User: The target is an archaeal winged helix-turn-helix protein.

Target sequence: MHDYSDEELKAHMLYKLARKNRWGGKHTELINVRSALPKEQRHHAERLAKELADAGFLTWLKKTGQIHVSLQSGRRQEIVGFVEKYLGKQYW

Starting antibody Fv, numbered sequentially along each chain: VH: QVQLQQSGSEMARPGASVKLPCKASGDGFSKSIFHWVKQRHGHGPEWIGNIYLFNEEANYAEKFKNKVTLTVDRSSRTVYMHLSRLTSEDSAVYYCTRVFFNDPKVYWGQGTSLTVSS VL: DILMTQTPLSLPVSLGDQASISCRSSQNVVNFIGHNMLEWYLQRPGQSPKLLIYKASNRASGVPDRFSGSGSGTDFTLKISRVEAEDLGIYYCFQDLEIPYTFGGGTKLEIK

Backbone model:
Amino acid sequence: MHDYSDEELKAHMLYKLARKNRWGGKHTELINVRSALPKEQRHHAERLAKELADAGFLTWLKKTGQIHVSLQSGRRQEIVGFVEKYLGKQYW
Amino acid sequence: QVQLQQSGSEMARPGASVKLPCKASGDGFSKSIFHWVKQRHGHGPEWIGNIYLFNEEANYAEKFKNKVTLTVDRSSRTVYMHLSRLTSEDSAVYYCTRVFFNDPKVYWGQGTSLTVSS
Amino acid sequence: DILMTQTPLSLPVSLGDQASISCRSSQNVVNFIGHNMLEWYLQRPGQSPKLLIYKASNRASGVPDRFSGSGSGTDFTLKISRVEAEDLGIYYCFQDLEIPYTFGGGTKLEIK
């Protein structure tokens, strides 16, 4: 079982959000981003998402006690660059 | 050298279930996305669904959601397509394909010919 | 669902001819980066499909340079500059922008 770095996990979280077109106001529940991670590392999801939000890559909304996230539209190039660095360029 | 090995033909009776293997060789198994494609004789291909091996997330075309389940056995490096409640409409060639995140190549298996008959 | 419409359904040629195949999508297949998520495949009789072109215009590894793809958005073209016997078969366009991913209906390239 491979134990992936925080950066690799973050890249997959960003990739899933991008693949699902979750930019700006198009939020999704954090649980949908958690499933982007391997089963054994899903417990990191909230911490990693918060780190991405603090870095300015994700919006972070608490609505009715649930966390919702989306990709920051103004950071598109930086988000793409991050994903490409850790996952490669071929999937988009 | 990445290769996808599928069984050549499979036979089943109506109402049964079948499990079609797609065995992968080469590096990067966990970085792969596997797709499955159905092609009935004399028809064009039809996308069934895929599975992301990084997290084992599967996605399906709506018409296949209640017919198909995709799973993986990491120890044998094999992706399986499970088809349930078989009918004659399920008789087709089934292809698996593999895409790597970091490689533009699409790898195709040779296909499995499934025949569902009484 | 994105509908992929190919024309013509059948394209009779002589060896050495230029061939041109059209594919139109019901929706724009450009992703958020600006890539056209459009592929071309050839299926020879009795074989699995083989990728020829990805992202509308990039030749896959090992594909001869007589194959070229062009177009953007909703309108795409595959051209074969000099048809050879190994090029005969059914050509499919394919979009992988959004699920369900969809193939065109096919164009059979055959000898007149």
């Amino acid at each position: 079982m491979h134990d992936y770095s925080d950066e690799e996990l973050k890249a997959h979280m960003l990739y899933k959000l991008a693949r699902k077109n979750r930019w700006g106001g198009k939020h999704t529940e954090l649980i949908n981003v958690r499933s982007a991670l391997p089963k054994e590392q899903r417990h990191h999801a909230e911490r990693l998402a918060k780190e991405l939000a603090d870095a300015g890559f994700l919006t972070w909304l608490k609505k009715t006690g649930q966390i919702h996230v989306s990709l920051q539209s103004g950071r598109r190039q930086e988000i793409v660059g991050f994903v490409e660095k850790y996952l490669g360029k071929q999937y988009w | 050298q990445v290769q996808l090995q599928q069984s050549g033909s499979e036979m089943a009776r109506p109402g049964a279930s079948v499990k079609l293997p797609c065995k992968a060789s080469g590096d990067g198994f966990s970085k792969s996305i596997f797709h499955w494609v159905k092609q009935r004789h004399g028809h064009g291909p039809e996308w069934i669904g895929n599975i992301y091996l990084f997290n084992e997330e599967a996605n399906y075309a709506e018409k296949f959601k209640n017919k198909v389940t995709l799973t993986v056995d990491r120890s044998s490096r094999t992706v399986y397509m499970h088809l349930s409640r078989l009918t004659s409409e399920d008789s087709a060639v089934y292809y698996c394909t593999r895409v790597f995140f970091n490689d533009p190549k699409v790898y195709w298996g040779q296909g499995t010919s499934l025949t569902v008959s009484s | 669902d994105i509908l992929m419409t190919q024309t013509p359904l059948s394209l009779p040629v002589s060896l050495g001819d230029q061939a041109s195949i059209s594919c139109r999508s019901s929706q724009n297949v450009v992703n958020f980066i600006g890539h056209n998520m459009l592929e071309w495949y050839l299926q020879r009789p009795g074989q699995s499909p083989k990728l020829l072109i990805y992202k509308a215009s990039n030749r896959a590894s090992g594909v001869p340079d007589r194959f070229s793809g062009s177009g953007s958005g909703t309108d795409f073209t595959l051209k074969i500059s000099r048809v050879e016997a190994e090029d005969l078969g059914i050509y499919y366009c394919f979009q992988d922008l959004e699920i369900p991913y969809t193939f065109g209906g096919g164009t059979k390239l055959e000898i007149k």

All structures and binding outcomes here are predicted, not measured.

If heavy-chain N55I and N102S were the only differences from this parent, would binding remain the same?

Model: No, predicted binding falls sharply. In the parent, heavy-chain N55 in CDR-H2 hydrogen-bonds to the backbone of target S35 and A36, while heavy-chain N102 in CDR-H3 rests against target G88. The mutant cannot be placed reliably on the target, so its contacts are unknown, and neither mutation can be blamed alone.

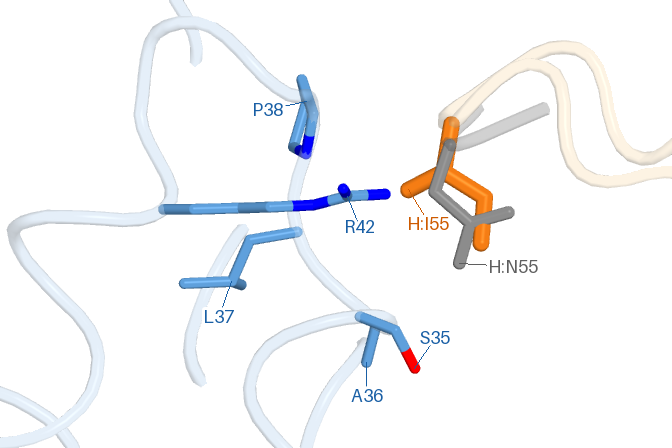
Heavy-chain N55I near target S35, A36 and R42, with the old side chain gray, the new one orange and target residues blue. In every panel, a dashed line is a polar contact in that particular model; a bond that most other predictions lack is treated as absent in the text.

User: Should heavy-chain F54I and N102Q go into the affinity-maturation round?

Model: No; they seem to undermine predicted binding severely. Isoleucine still meets target Y4, H12 and P38, but may cover them less well than the ring. Glutamine shifts the CDR-H3 contact from target G88 to L87, adding a backbone hydrogen bond. Heavy-chain E57 gains a salt bridge to target K20, while heavy-chain N55 loses its bond to target A36. The two mutations' effects cannot be separated.

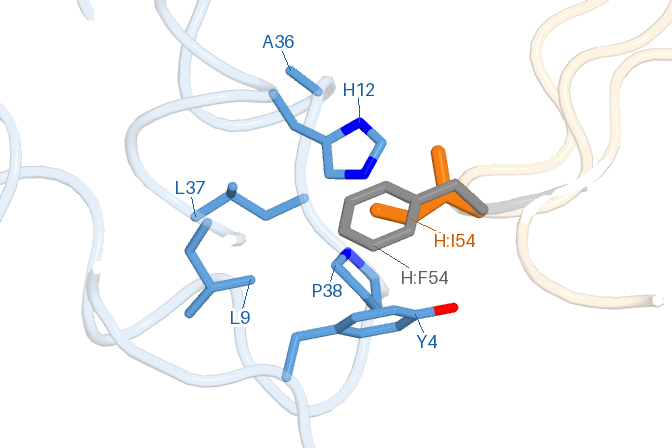
Heavy-chain F54I near target Y4, H12 and P38.

User: Does heavy-chain F54K improve binding, or is it a liability?

Model: It's a major predicted liability. Lysine keeps target H12 but loses Y4 and P38, and heavy-chain F101 loses its own contact with target H12. A flexible, charged side chain probably suits this cluster of rings poorly.

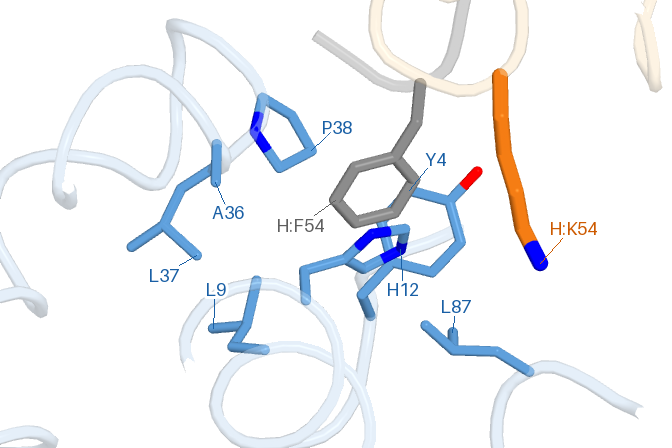
Heavy-chain F54K near target Y4, H12 and P38.

User: Does heavy-chain N102D weaken the interaction?

Model: Yes, the modelled interaction weakens. Asparagine sits against target G88, whereas aspartate only grazes that loop. Their shapes are similar, so the added negative charge may be responsible.

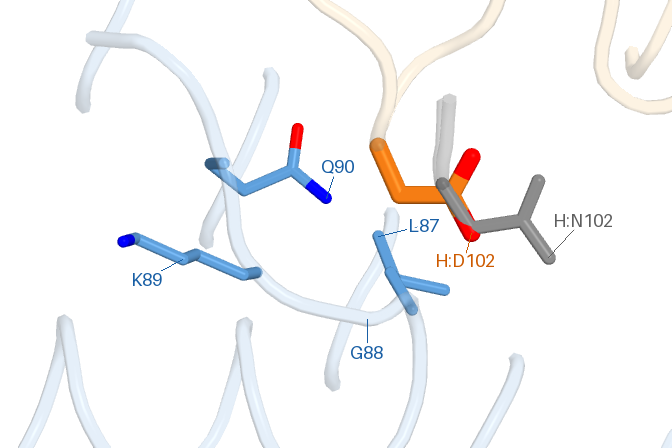
Heavy-chain N102D beside target L87, G88 and K89.

User: Does the light-chain I99Y mutant enhance binding?

Model: Yes, it enhances predicted binding and becomes the parent. Isoleucine at this CDR-L3 position makes no stable target contact, but tyrosine reaches target K20. Its ring plausibly offers a surface for the lysine's hydrocarbon stem.

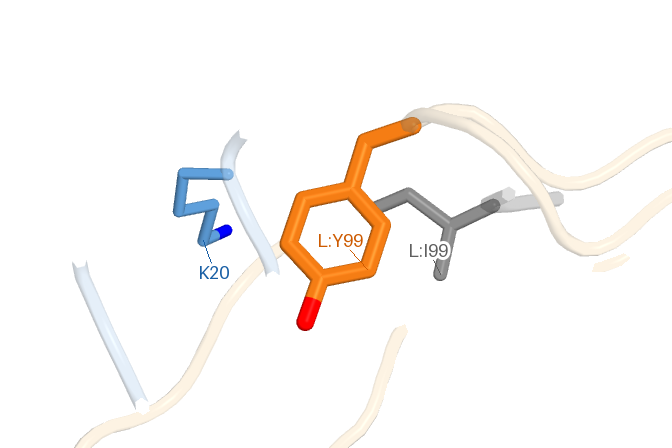
Light-chain I99Y beside target K20.

User: If light-chain I33K and H35K were the only differences from the parent, would binding remain the same?

Model: No, it is expected to decrease. Both CDR-L1 positions face target W92. Light-chain K33 still lies against it, but K35 gives up histidine's hydrogen bond to its backbone. That loss, or placing two positive charges close together, could explain the decline.

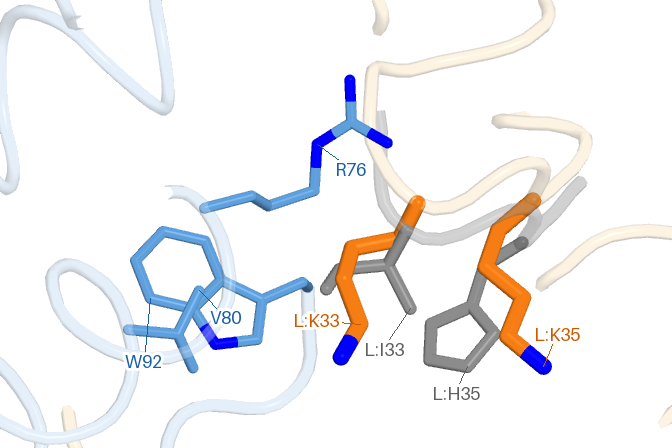
Light-chain I33K and H35K near target R76, V80 and W92.

User: Should heavy-chain F29L and light-chain H35K go into the maturation round?

Model: Yes; together they seem to boost predicted binding, and both join the parent. The contacts don't explain why. Heavy-chain position 29, in CDR-H1, makes no lasting target contact with either residue, and light-chain K35 again loses the bond to target W92. Neither mutation can take the credit alone.

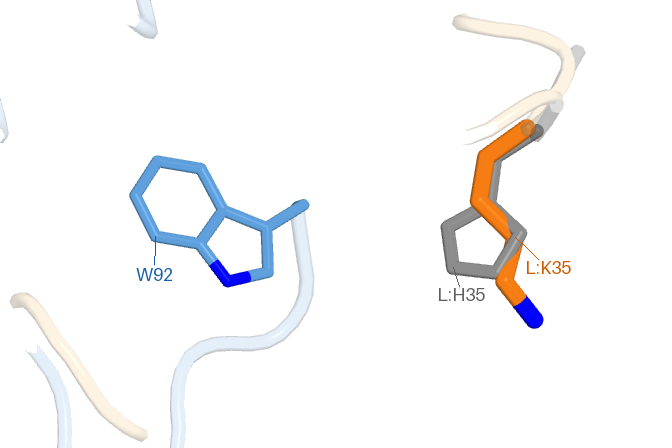
Light-chain H35K beside target W92.

User: Does light-chain Y99W improve binding, or is it a liability?

Model: It's predicted to be a serious liability. In this parent, tyrosine both leans on target K20 and hydrogen-bonds to it. Tryptophan keeps only the packing, and the backbone of light-chain L97 loses its bond to target R19. The missing hydroxyl and extra bulk may both matter.

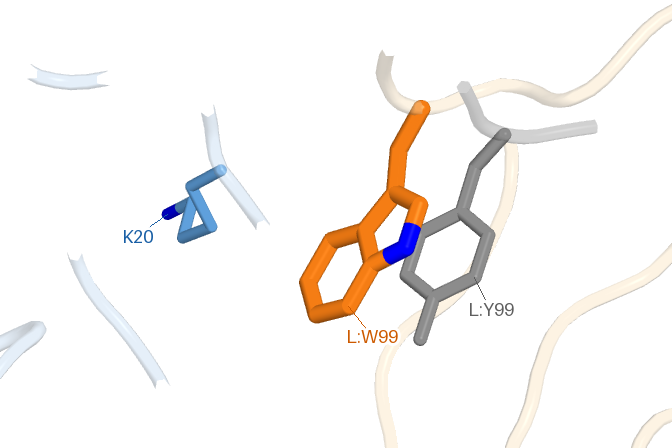
Light-chain Y99W beside target K20.

User: Do heavy-chain F54I and light-chain L97N weaken the interaction?

Model: Yes, the computed interaction weakens greatly. The parent has heavy-chain F54 against target Y4, H12 and P38, and light-chain L97 bonded through its backbone to target R19. No dependable arrangement emerges for the mutant. F54I is a suspect, since both pairs containing it fare badly, but neither isolates it.

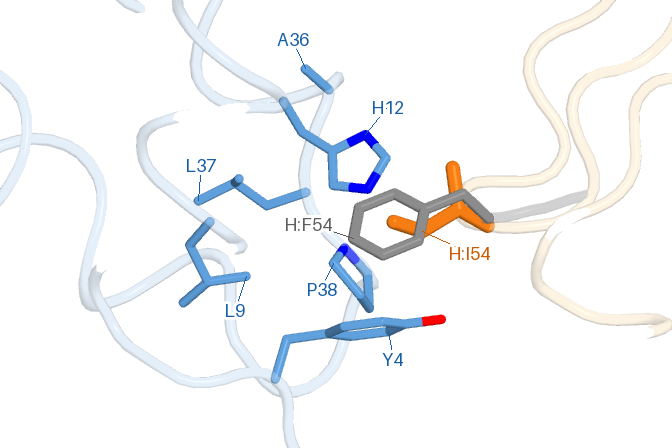
Heavy-chain F54I near target Y4, H12 and P38.

User: Does the heavy-chain P104W mutant enhance binding?

Model: No, it reduces predicted binding. Proline and tryptophan both contact target Y91, but light-chain D96 and L97 lose their salt bridge and hydrogen bond, respectively, to target R19. Replacing a compact, rigid CDR-H3 residue with a bulky one may shift how the antibody sits.

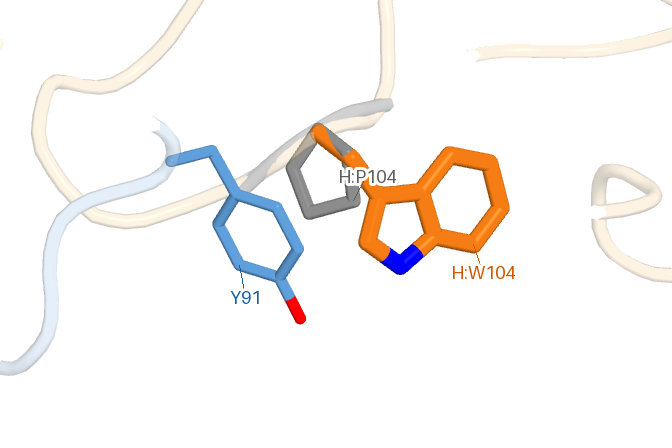
Heavy-chain P104W beside target Y91.

User: If heavy-chain N55S were the only difference from the parent, would binding remain the same?

Model: No, it is predicted to increase, and this mutant becomes the parent. Serine gives up the hydrogen bonds to the backbone of target S35 and A36, but nestles against A36 and L37 and keeps its own backbone bond to target R42. Heavy-chain F54 now reaches target L9, heavy-chain N102 meets target G88, and light-chain K35 replaces light-chain M37 against target W92. The smaller side chain may allow a closer fit that outweighs the lost bonds.

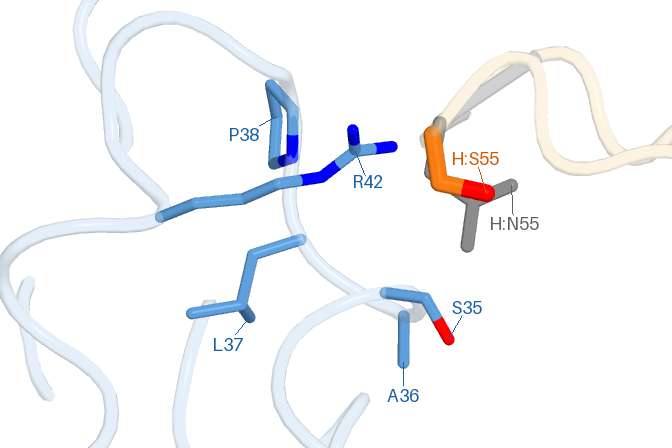
Heavy-chain N55S near target S35, A36, L37 and R42.

User: Should light-chain L97F go into the maturation round?

Model: It's optional; predicted binding seems unaffected, and the parent keeps leucine. The backbone bond to target R19 gives way to a glancing contact, which suggests that this particular bond is dispensable.

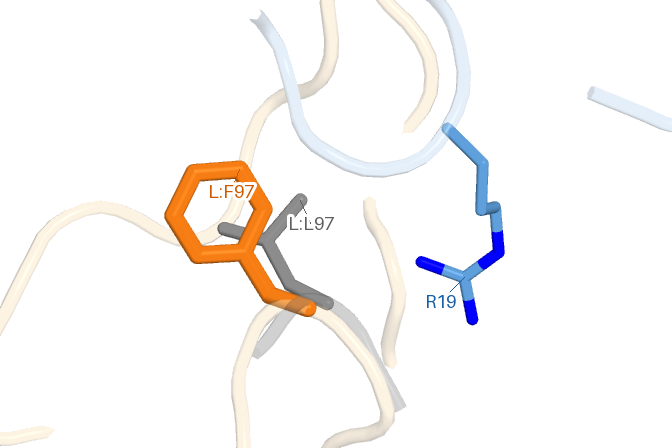
Light-chain L97F beside target R19.

User: Does heavy-chain F101E improve binding, or is it a liability?

Model: It's a predicted liability. This CDR-H3 phenylalanine lies against target H12 and Y15, while glutamate keeps only Y15. Contacts with target G88 and R76 also go, and a new salt bridge from heavy-chain E56 to target K39 apparently fails to compensate. This helix face seems to prefer a ring to a carboxylate.

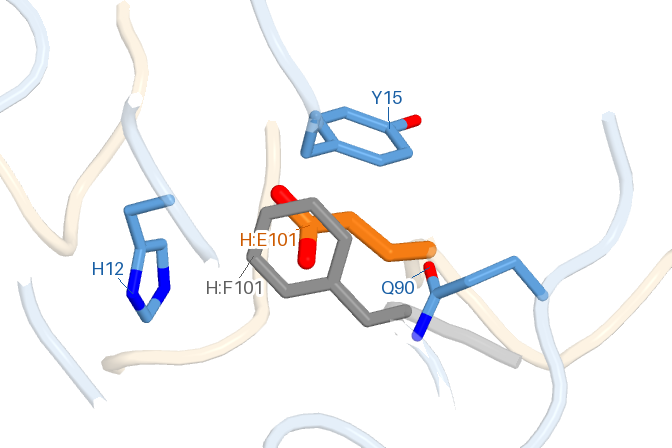
Heavy-chain F101E near target H12 and Y15.

User: Does heavy-chain F54V weaken the interaction?

Model: Yes, the modelled interaction is far weaker. Valine retains target Y4, H12 and P38 but misses L9, and packing elsewhere against target L37, G88 and W92 is reduced, although heavy-chain E56 again pairs with target K39. Hydrophobicity alone appears insufficient without the ring's reach.

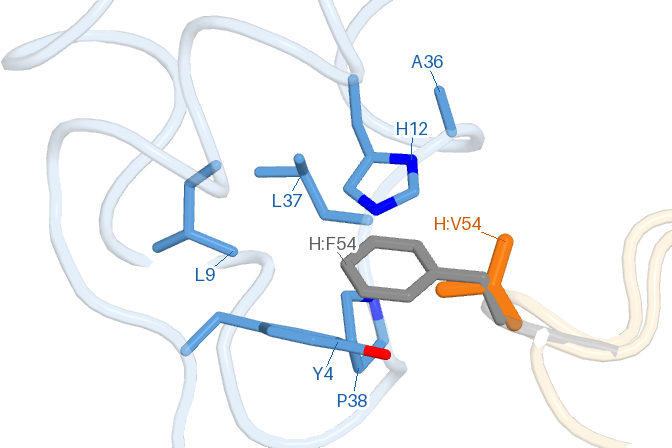
Heavy-chain F54V near target Y4, L9, H12 and P38.

User: Does the heavy-chain D103G mutant enhance binding?

Model: No, predicted binding is essentially unaltered, so the parent stays. Both residues merely brush target Y91, suggesting that this CDR-H3 side chain contributes little. Light-chain K35 loses its packing against target W92 at no evident cost.

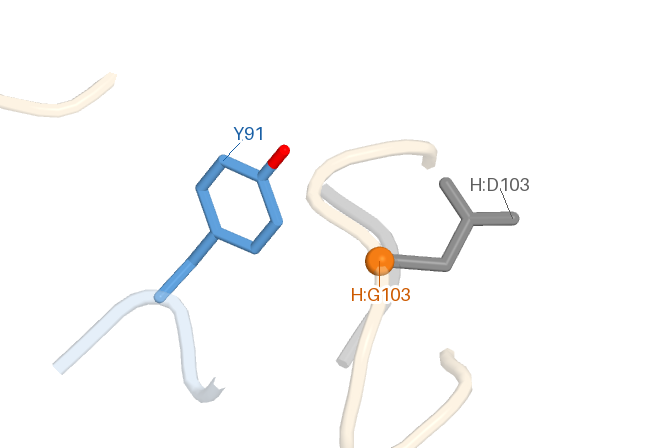
Heavy-chain D103G beside target Y91.

User: If heavy-chain S30D were the only difference from the parent, would binding remain the same?

Model: Yes, it is expected to stay about the same, and the parent keeps serine. Aspartate turns a faint CDR-H1 contact with target Y4 into a hydrogen bond. The cost of stripping water from the carboxylate may cancel the gain.

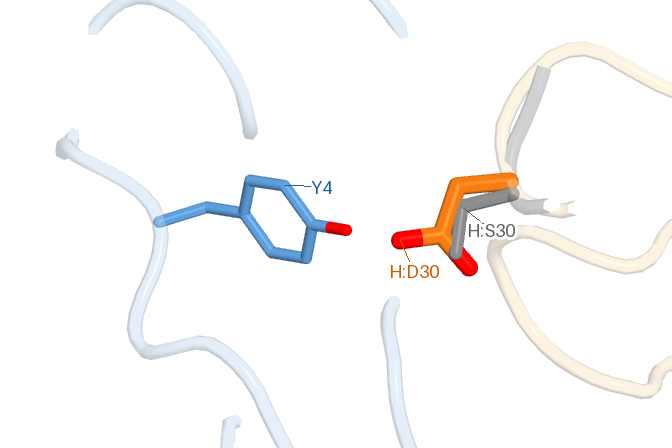
Heavy-chain S30D beside target Y4.

User: Which design is best overall?

Model: It carries heavy-chain F29L and N55S with light-chain H35K and I99Y, and is predicted to bind far better than the starting antibody.

Its sequence: VH: QVQLQQSGSEMARPGASVKLPCKASGDGLSKSIFHWVKQRHGHGPEWIGNIYLFSEEANYAEKFKNKVTLTVDRSSRTVYMHLSRLTSEDSAVYYCTRVFFNDPKVYWGQGTSLTVSS VL: DILMTQTPLSLPVSLGDQASISCRSSQNVVNFIGKNMLEWYLQRPGQSPKLLIYKASNRASGVPDRFSGSGSGTDFTLKISRVEAEDLGIYYCFQDLEYPYTFGGGTKLEIK

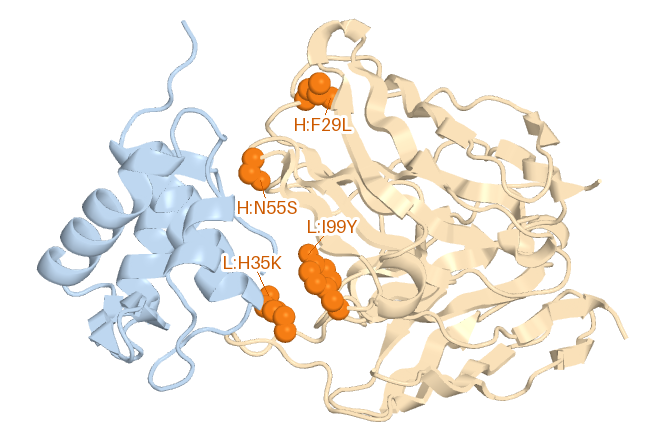
The final complex, with the target pale blue, the antibody pale orange and side chains that differ from the start as orange spheres.

User: What does this target want from a binder?

Model: On the heavy chain, the predictions favor aromatic F54 against target Y4, L9, H12 and P38, and F101 against target H12 and Y15. They also favor small S55 beside target A36 and L37, neutral N102 at target G88, and compact P104 at target Y91.

On the light chain, they favor Y99, which offers target K20 both a ring and a hydrogen bond. Light-chain F32 sits among target A18, W23, R76, V80 and W92, while light-chain D96 and heavy-chain E57 form salt bridges with target R19 and K16, respectively, though no mutant tests those three positions. Heavy-chain F29L and light-chain H35K are supported only as a pair.

The predictions argue against smaller aliphatic or charged replacements for heavy-chain F54, acids at heavy-chain 101 or 102, tryptophan at heavy-chain 104 or light-chain 99, and paired lysines at light-chain 33 and 35.